Designing a minibinder against an archaeal thioredoxin

A tryptophan just ahead of the active-site cysteines is the landmark of this site on thioredoxin from Archaeoglobi. The binder is a 63-residue miniprotein. Every structure and binding verdict here comes from computation, not measurement.

Target: MDELELIRQKKIREMMQKMSGEEKAKNVLNSPVKLTSSNFNEIIKNNENVVVDFWAEWCMPCRMIAPVVEELAKEYAGKVVFGKLNTDENPAIASRYGISAIPTLIFFKKGKPVDQIVGAMPKSELKRWVERNI

Starting binder: DEVIEAYFKQYPPFTLLKIEKLAKRLYRVYYIYTTKSGRELEAYFILRIDDDGNMYFTQKAPQ

Backbone model:
């Protein structure tokens, strides 16, 4: 039974990492990033490929596709950054990109929107859409 | 219909109200979203089913 010792070793490693400077370069983004007005432009301009999932809490289809977006964020870690933007919390950004139906995913390349897909759909179709834009 | 009901069981804040057929393989699904404060909001989404049985869901943003 080494679970308690594993936890202690993990805590020691975390403390040493903080003391040696962040090793964030070793932790590739593998889950969607929360996007707001404060980080939206920075994220889409500083990454070659970004997919933004526009959603809202009241939107049932948005919740259905959320696990698929999480899976794709893991599968494309290091190649595509996935972000989630809540349209109720960030209406100016949603308006800027003409979001009239949700979920909507927009593929950004170097800060420019190059394609979009509207609605919740099977994972295989969404994955093909991502592949076409890389 | 049973697939849609199973989805709503998976997401507790959402309660299915009814399913309205608009056309062949095209439906409007009405539901209630319950906020954390307990407030209930009525909404719907559009469900389209292709020839292979794949389901596509779209919801128009309010106003």
């Amino acid at each position: 039974m080494d679970e308690l010792e594993l936890i202690r070793q993990k805590k020691i490693r975390e403390m040493m990492q903080k003391m040696s400077g962040e090793e964030k370069a070793k932790n590739v983004l593998n889950s969607p990033v929360k996007l707001t007005s404060s980080n939206f432009n920075e994220i889409i301009k500083n990454n070659e490929n970004v997919v933004v999932d526009f959603w809202a809490e009241w939107c049932m289809p948005c919740r259905m596709i959320a696990p698929v977006v999480e899976e794709l964020a893991k599968e494309y870690a290091g190649k595509v950054v996935f972000g989630k933007l809540n349209t109720d919390e960030n209406p100016a950004i949603a308006s800027r990109y003409g979001i009239s139906a949700i979920p909507t995913l927009i593929f950004f390349k170097k800060g420019k929107p190059v394609d979009q897909i509207v609605g919740a759909m099977p994972k295989s179709e969404l994955k093909r859409w991502v592949e076409r834009n890389i | 219909d049973e697939v849609i009901e199973a989805y709503f069981k998976q997401y507790p804040p959402f309660t299915l109200l009814k399913i309205e057929k608009l056309a062949k393989r095209l439906y409007r699904v009405y539901y209630i979203y319950t906020t954390k404060s307990g407030r209930e909001l009525e909404a719907y989404f559009i469900l389209r089913i292709d020839d292979d049985g794949n389901m596509y869901f779209t919801q128009k943003a309010p106003q």

That tryptophan is the target's W58. The starting binder covers it and neighbouring M60 and P61 with aromatic side chains, and makes backbone hydrogen bonds to target S100, I102 and A120.

Trial 1, A61L, is expected to strengthen the complex. In the binder's terminal loop, alanine offers only a backbone hydrogen bond to target S100. Leucine keeps it and nestles against W58, I99, S100 and I102, probably burying surface that a methyl group cannot reach. This becomes the running best.

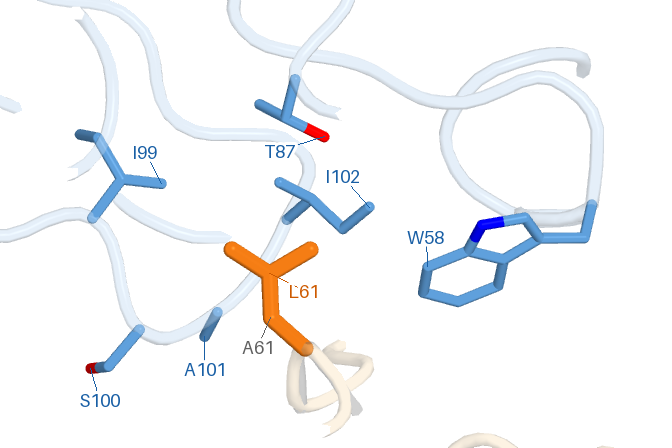
A61L near target W58, I99, S100 and I102, with the old side chain gray, the new one orange and target residues blue. Here and below, any dashes link polar atoms that lie close in one sampled model; a bond that most other predictions lack is treated as absent in the text.

In trial 2, the model says F14M leaves the interface about as strong. On the binder's first strand, phenylalanine meets target W58, C59, M60 and R63. Methionine, flexible and also hydrophobic, reaches all but C59, which seems sufficient. F14 stays.

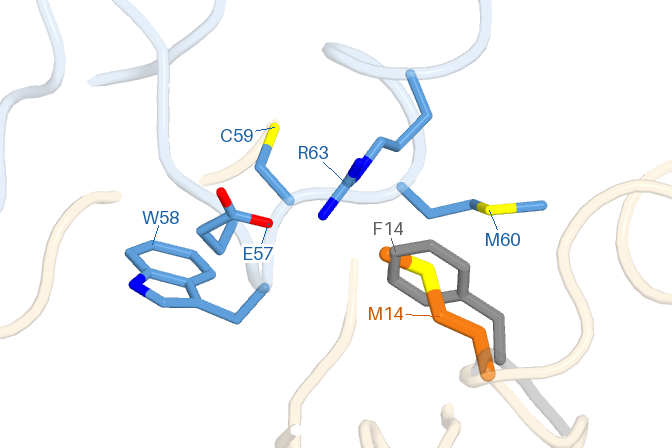
F14M beside target W58, C59, M60 and R63.

Carrying L61V in trial 3, the binder is predicted to match the running best. Valine gives up target W58 and I99, adds A101, and retains S100, I102 and the backbone bond. The packing it shares with leucine may be what alanine lacks. L61 stays.

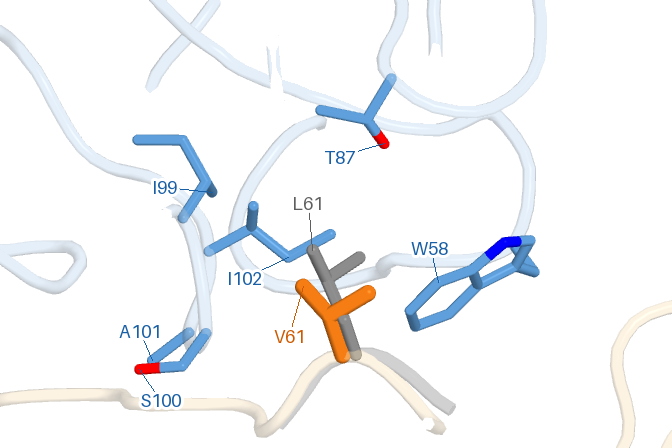
L61V with target W58 and I99 through I102.

In trial 4, F45Y+M55A+Y56E+L61M leaves a weaker predicted binder and is discarded. On the fourth strand, Y56 lies against target M121, P122 and E125, hydrogen bonding to the last. Glutamate loses that hold and might be repelled by E125. Binder Y45 adds target M64, while binder M61 trades W58 for T87 and A101. The pose also shifts: binder N54 leaves target P122, and binder V3, A55 and Y7 reach target R13, M15 and M16. No single substitution can be blamed.

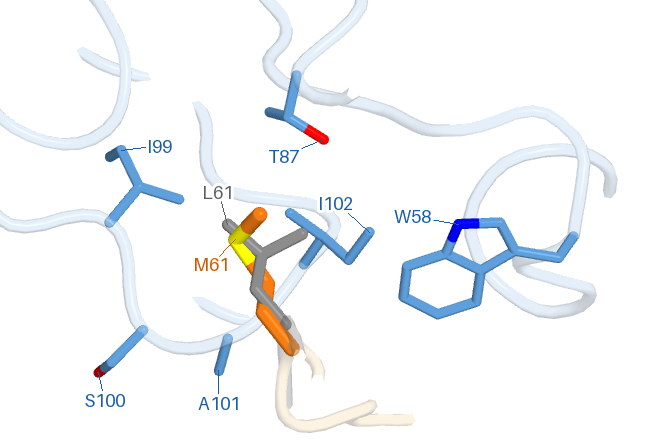
L61M near target W58, T87 and I99 through I102, with the old binder laid onto the new pose.

The F14W variant of trial 5 is one to drop, with worse computed binding. Tryptophan retains target M60 and R63 but loses W58 and C59. Its double ring may be awkward to accommodate here.

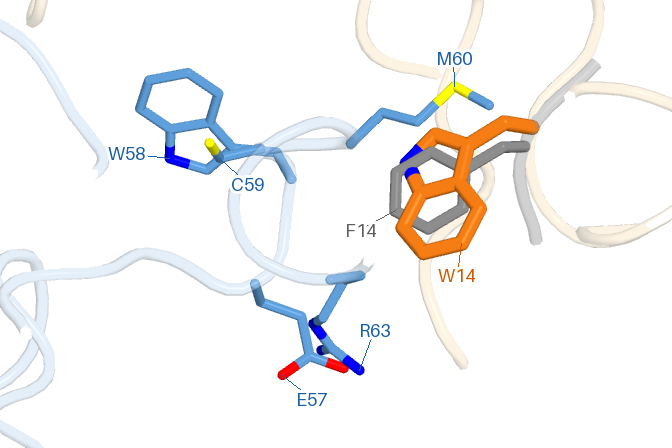
F14W beside target W58, C59, M60 and R63.

Trial 6, Y31I+F45W, is expected to weaken the complex greatly and is rejected. In the running best, second-strand Y31 hydrogen bonds to the target backbone at W58 and M60, and third-strand F45 covers M60 and P61. Isoleucine has no hydroxyl for those bonds, and tryptophan could crowd the site, but the variant cannot be placed reliably, so both explanations are conjecture.

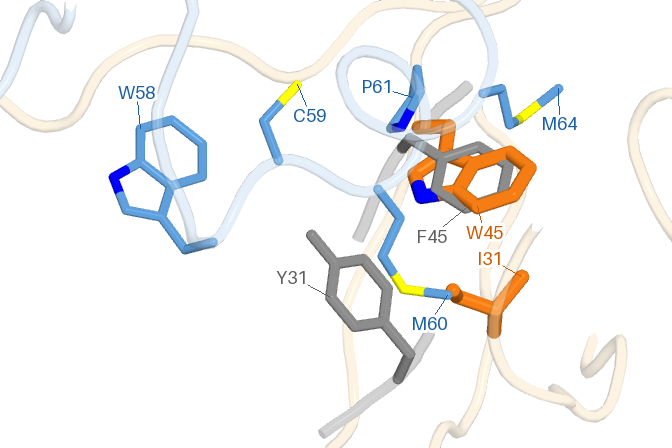
Y31I+F45W with target W58, M60, P61 and M64.

In trial 7, the model says M55Q strengthens the interface. Either side chain at this fourth-strand position only grazes target A120, M121 and P122, so the contacts do not explain the gain. Q55 joins L61 in the running best.

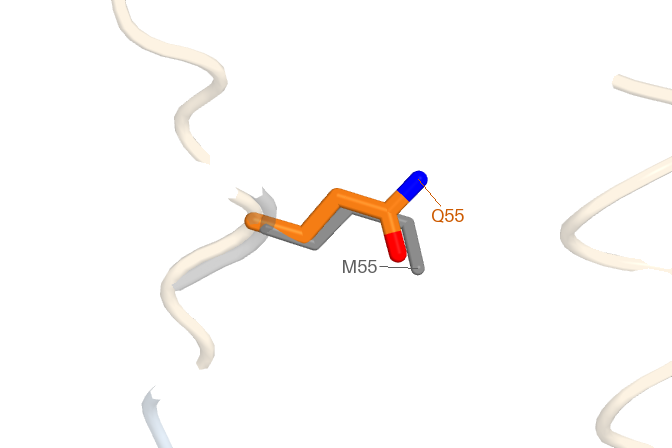
M55Q, with no target residue near enough to draw.

Carrying F14L+Y33F+Y44S+Q55E in trial 8, the binder is impaired in predicted binding, and the running best stands. Leucine holds only target M60, giving up W58, C59 and R63. Second-strand F33 still meets target E57 and W58, binder position 55 remains peripheral, and third-strand position 44 makes no lasting contact either way. The thinner packing at 14 is a plausible cause, though not an isolated one.

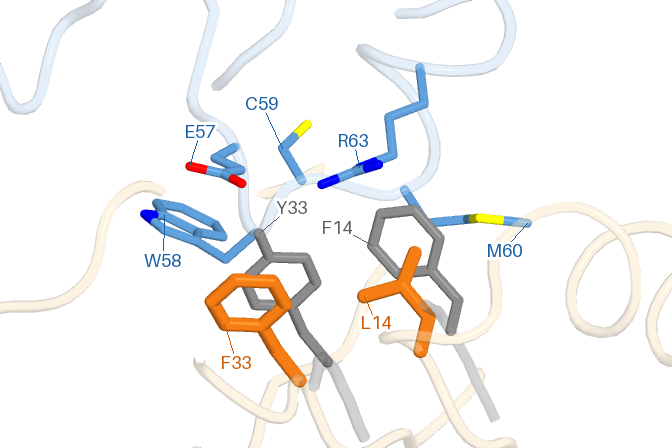
F14L+Y33F near target E57, W58, M60 and R63.

Trial 9 repeats F14M, now alongside Q55, and leaves a binder predicted to be about equally good. Methionine touches target W58 and M60 but not C59 or R63, while binder Q59 gains a hydrogen bond to the M60 backbone, perhaps compensating. F14 again stays.

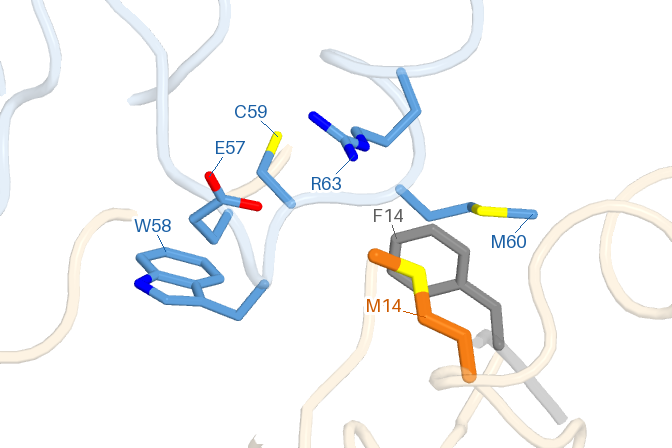
F14M with target E57 through M60 and R63.

The F14W+F45M variant of trial 10 is dropped, with far worse modelled binding. This time tryptophan keeps all of phenylalanine's partners and hydrogen bonds to the backbone of target W58, and binder M45 still covers target M60 and P61. The contacts do not account for the loss. Strain from the bulkier ring, or the missing flat face at 45, might contribute.

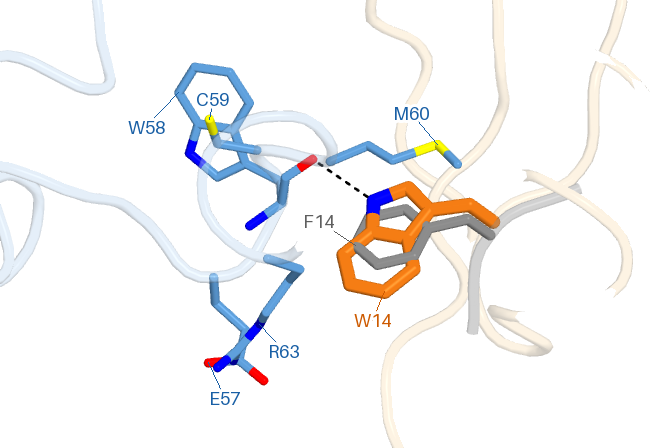
F14W next to target W58, C59, M60 and R63.

Trial 11, F57Y+K60I, is expected to weaken the complex and is set aside. Fourth-strand Y57 preserves the packing with target P61, M64 and A120 and the backbone bond to A120. Binder loop position 60 merely brushes target W58, S100 and A101 in both versions. With contacts unchanged the cause is unclear, though a hydroxyl in nonpolar surroundings can be costly.

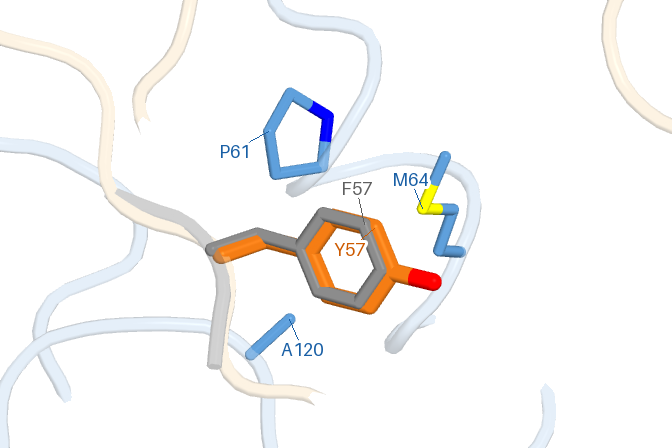
F57Y with target P61, M64 and A120.

In trial 12, the model says F14M+A43L+D51E+P62R strengthens the interface, and all four are carried forward. Third-strand L43 reaches target W58, where alanine has no consistent contact. Binder M14 meets target W58, M60 and R63, loop residue R62 rests on W58 as proline does, and loop position 51 stays clear of the target. Binder L61 also picks up target T87. Fuller burial of W58 is an attractive explanation, but A43L is not tested alone.

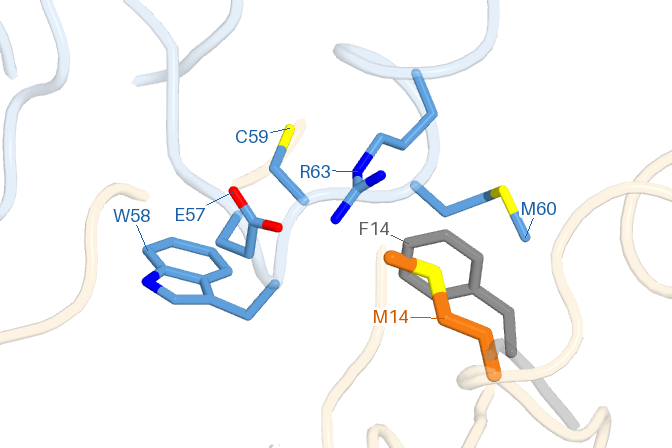
F14M near target W58, C59, M60 and R63.

Carrying Y7R in trial 13, the binder is essentially unchanged in predicted binding. From the binder's helix, arginine leans on target M64 as tyrosine does, presumably through its hydrocarbon stem. A contact between binder F45 and M64 disappears without apparent cost. Y7 stays.

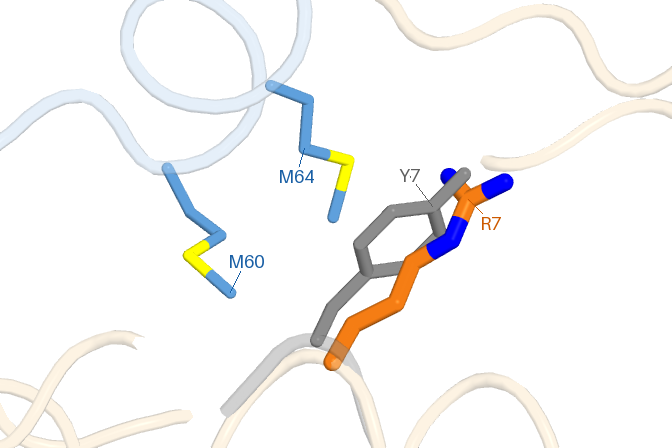
Y7R beside target M60 and M64.

In trial 14, the reversion Q55M leaves a weaker predicted binder, so Q55 stays. Both residues only skim target A120, M121 and P122. Binder F45 loses target M64, but that is tolerated in trial 13. The preference for glutamine is thus consistent, yet unexplained.

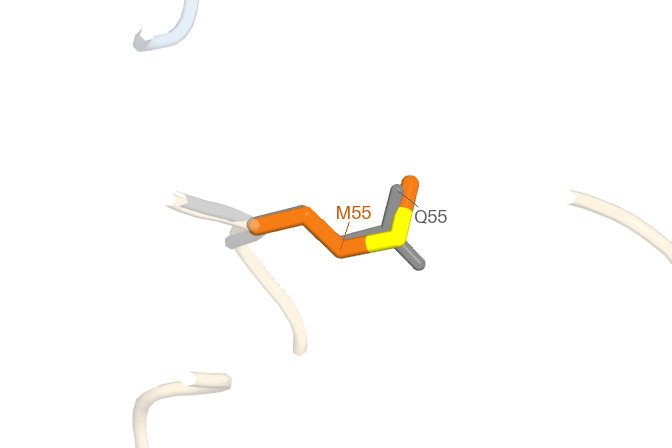
Q55M, with no target residue close enough to show.

The Y11F+P13D variant of trial 15 is a keeper, predicted to bind better. Both positions lie in the loop after the binder's helix. Phenylalanine forfeits tyrosine's hydrogen bond to the backbone of target R63, but keeps its packing with M60 and R63 and adds M64, which binder F45 releases. Aspartate forms a salt bridge with target R63, where proline has no stable contact. Charge pairing, nonpolar packing or both may be responsible.

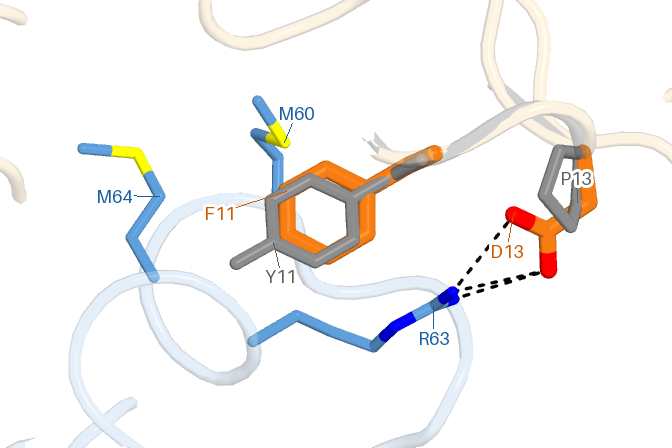
Y11F+P13D with target M60, R63 and M64.

Trial 16, Y7E+D13L+Y33R+F57L, is expected to weaken the complex greatly and is discarded. L13 cannot form the salt bridge, and binder M14 also loses target R63. Binder R33 keeps target W58 but not E57, and binder R62 slips off W58. The binder's E7 and L57 retain their predecessors' partners. Loosening around R63 and W58 probably matters, although the four effects cannot be separated.

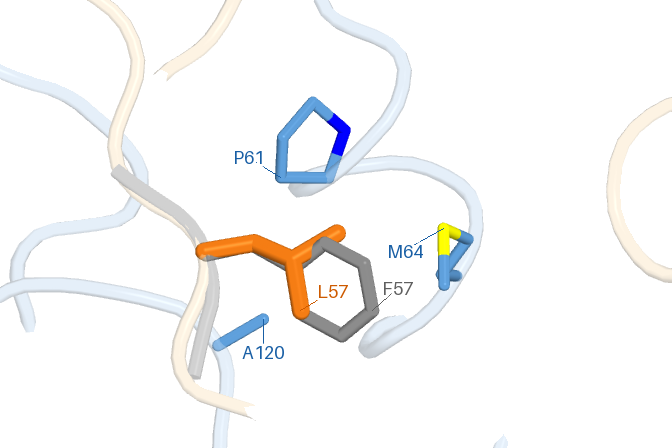
F57L with target P61, M64 and A120.

The overall best is the trial 15 design, Y11F+P13D+F14M+A43L+D51E+M55Q+A61L+P62R. Its interface is confidently modelled, and its predicted binding is far better than at the start.

Final binder: DEVIEAYFKQFPDMTLLKIEKLAKRLYRVYYIYTTKSGRELELYFILRIDEDGNQYFTQKLRQ

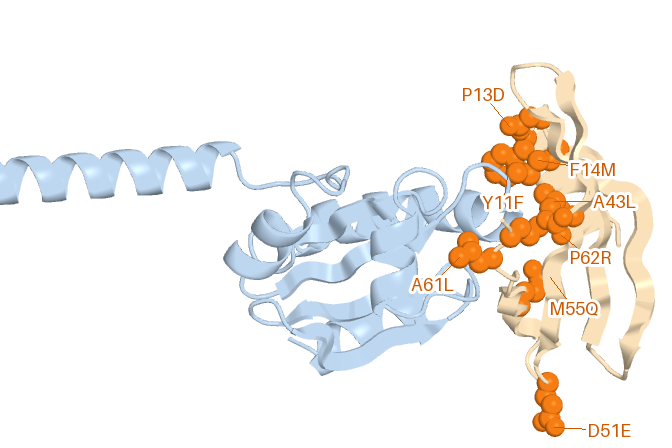
The final complex, with the target pale blue, the binder pale orange and side chains that differ from the start as orange spheres.

The predictions favor a binder that surrounds target W58, M60, P61 and M64 with hydrophobic side chains while keeping backbone bonds from binder positions 57, 59 and 61 to target A120, I102 and S100. On the binder, single substitutions support leucine or valine over alanine at 61, phenylalanine or methionine at 14, and glutamine over methionine at 55, while 7 accepts tyrosine or arginine. Combined substitutions suggest, less firmly, leucine at 43, phenylalanine at 11 and aspartate at 13 opposite target R63. The predictions disfavor tryptophan at 14 and argue for keeping the binder's Y31, Y33, F45, Y56 and F57: every variant replacing one of these aromatics fares worse, though always in company with other substitutions.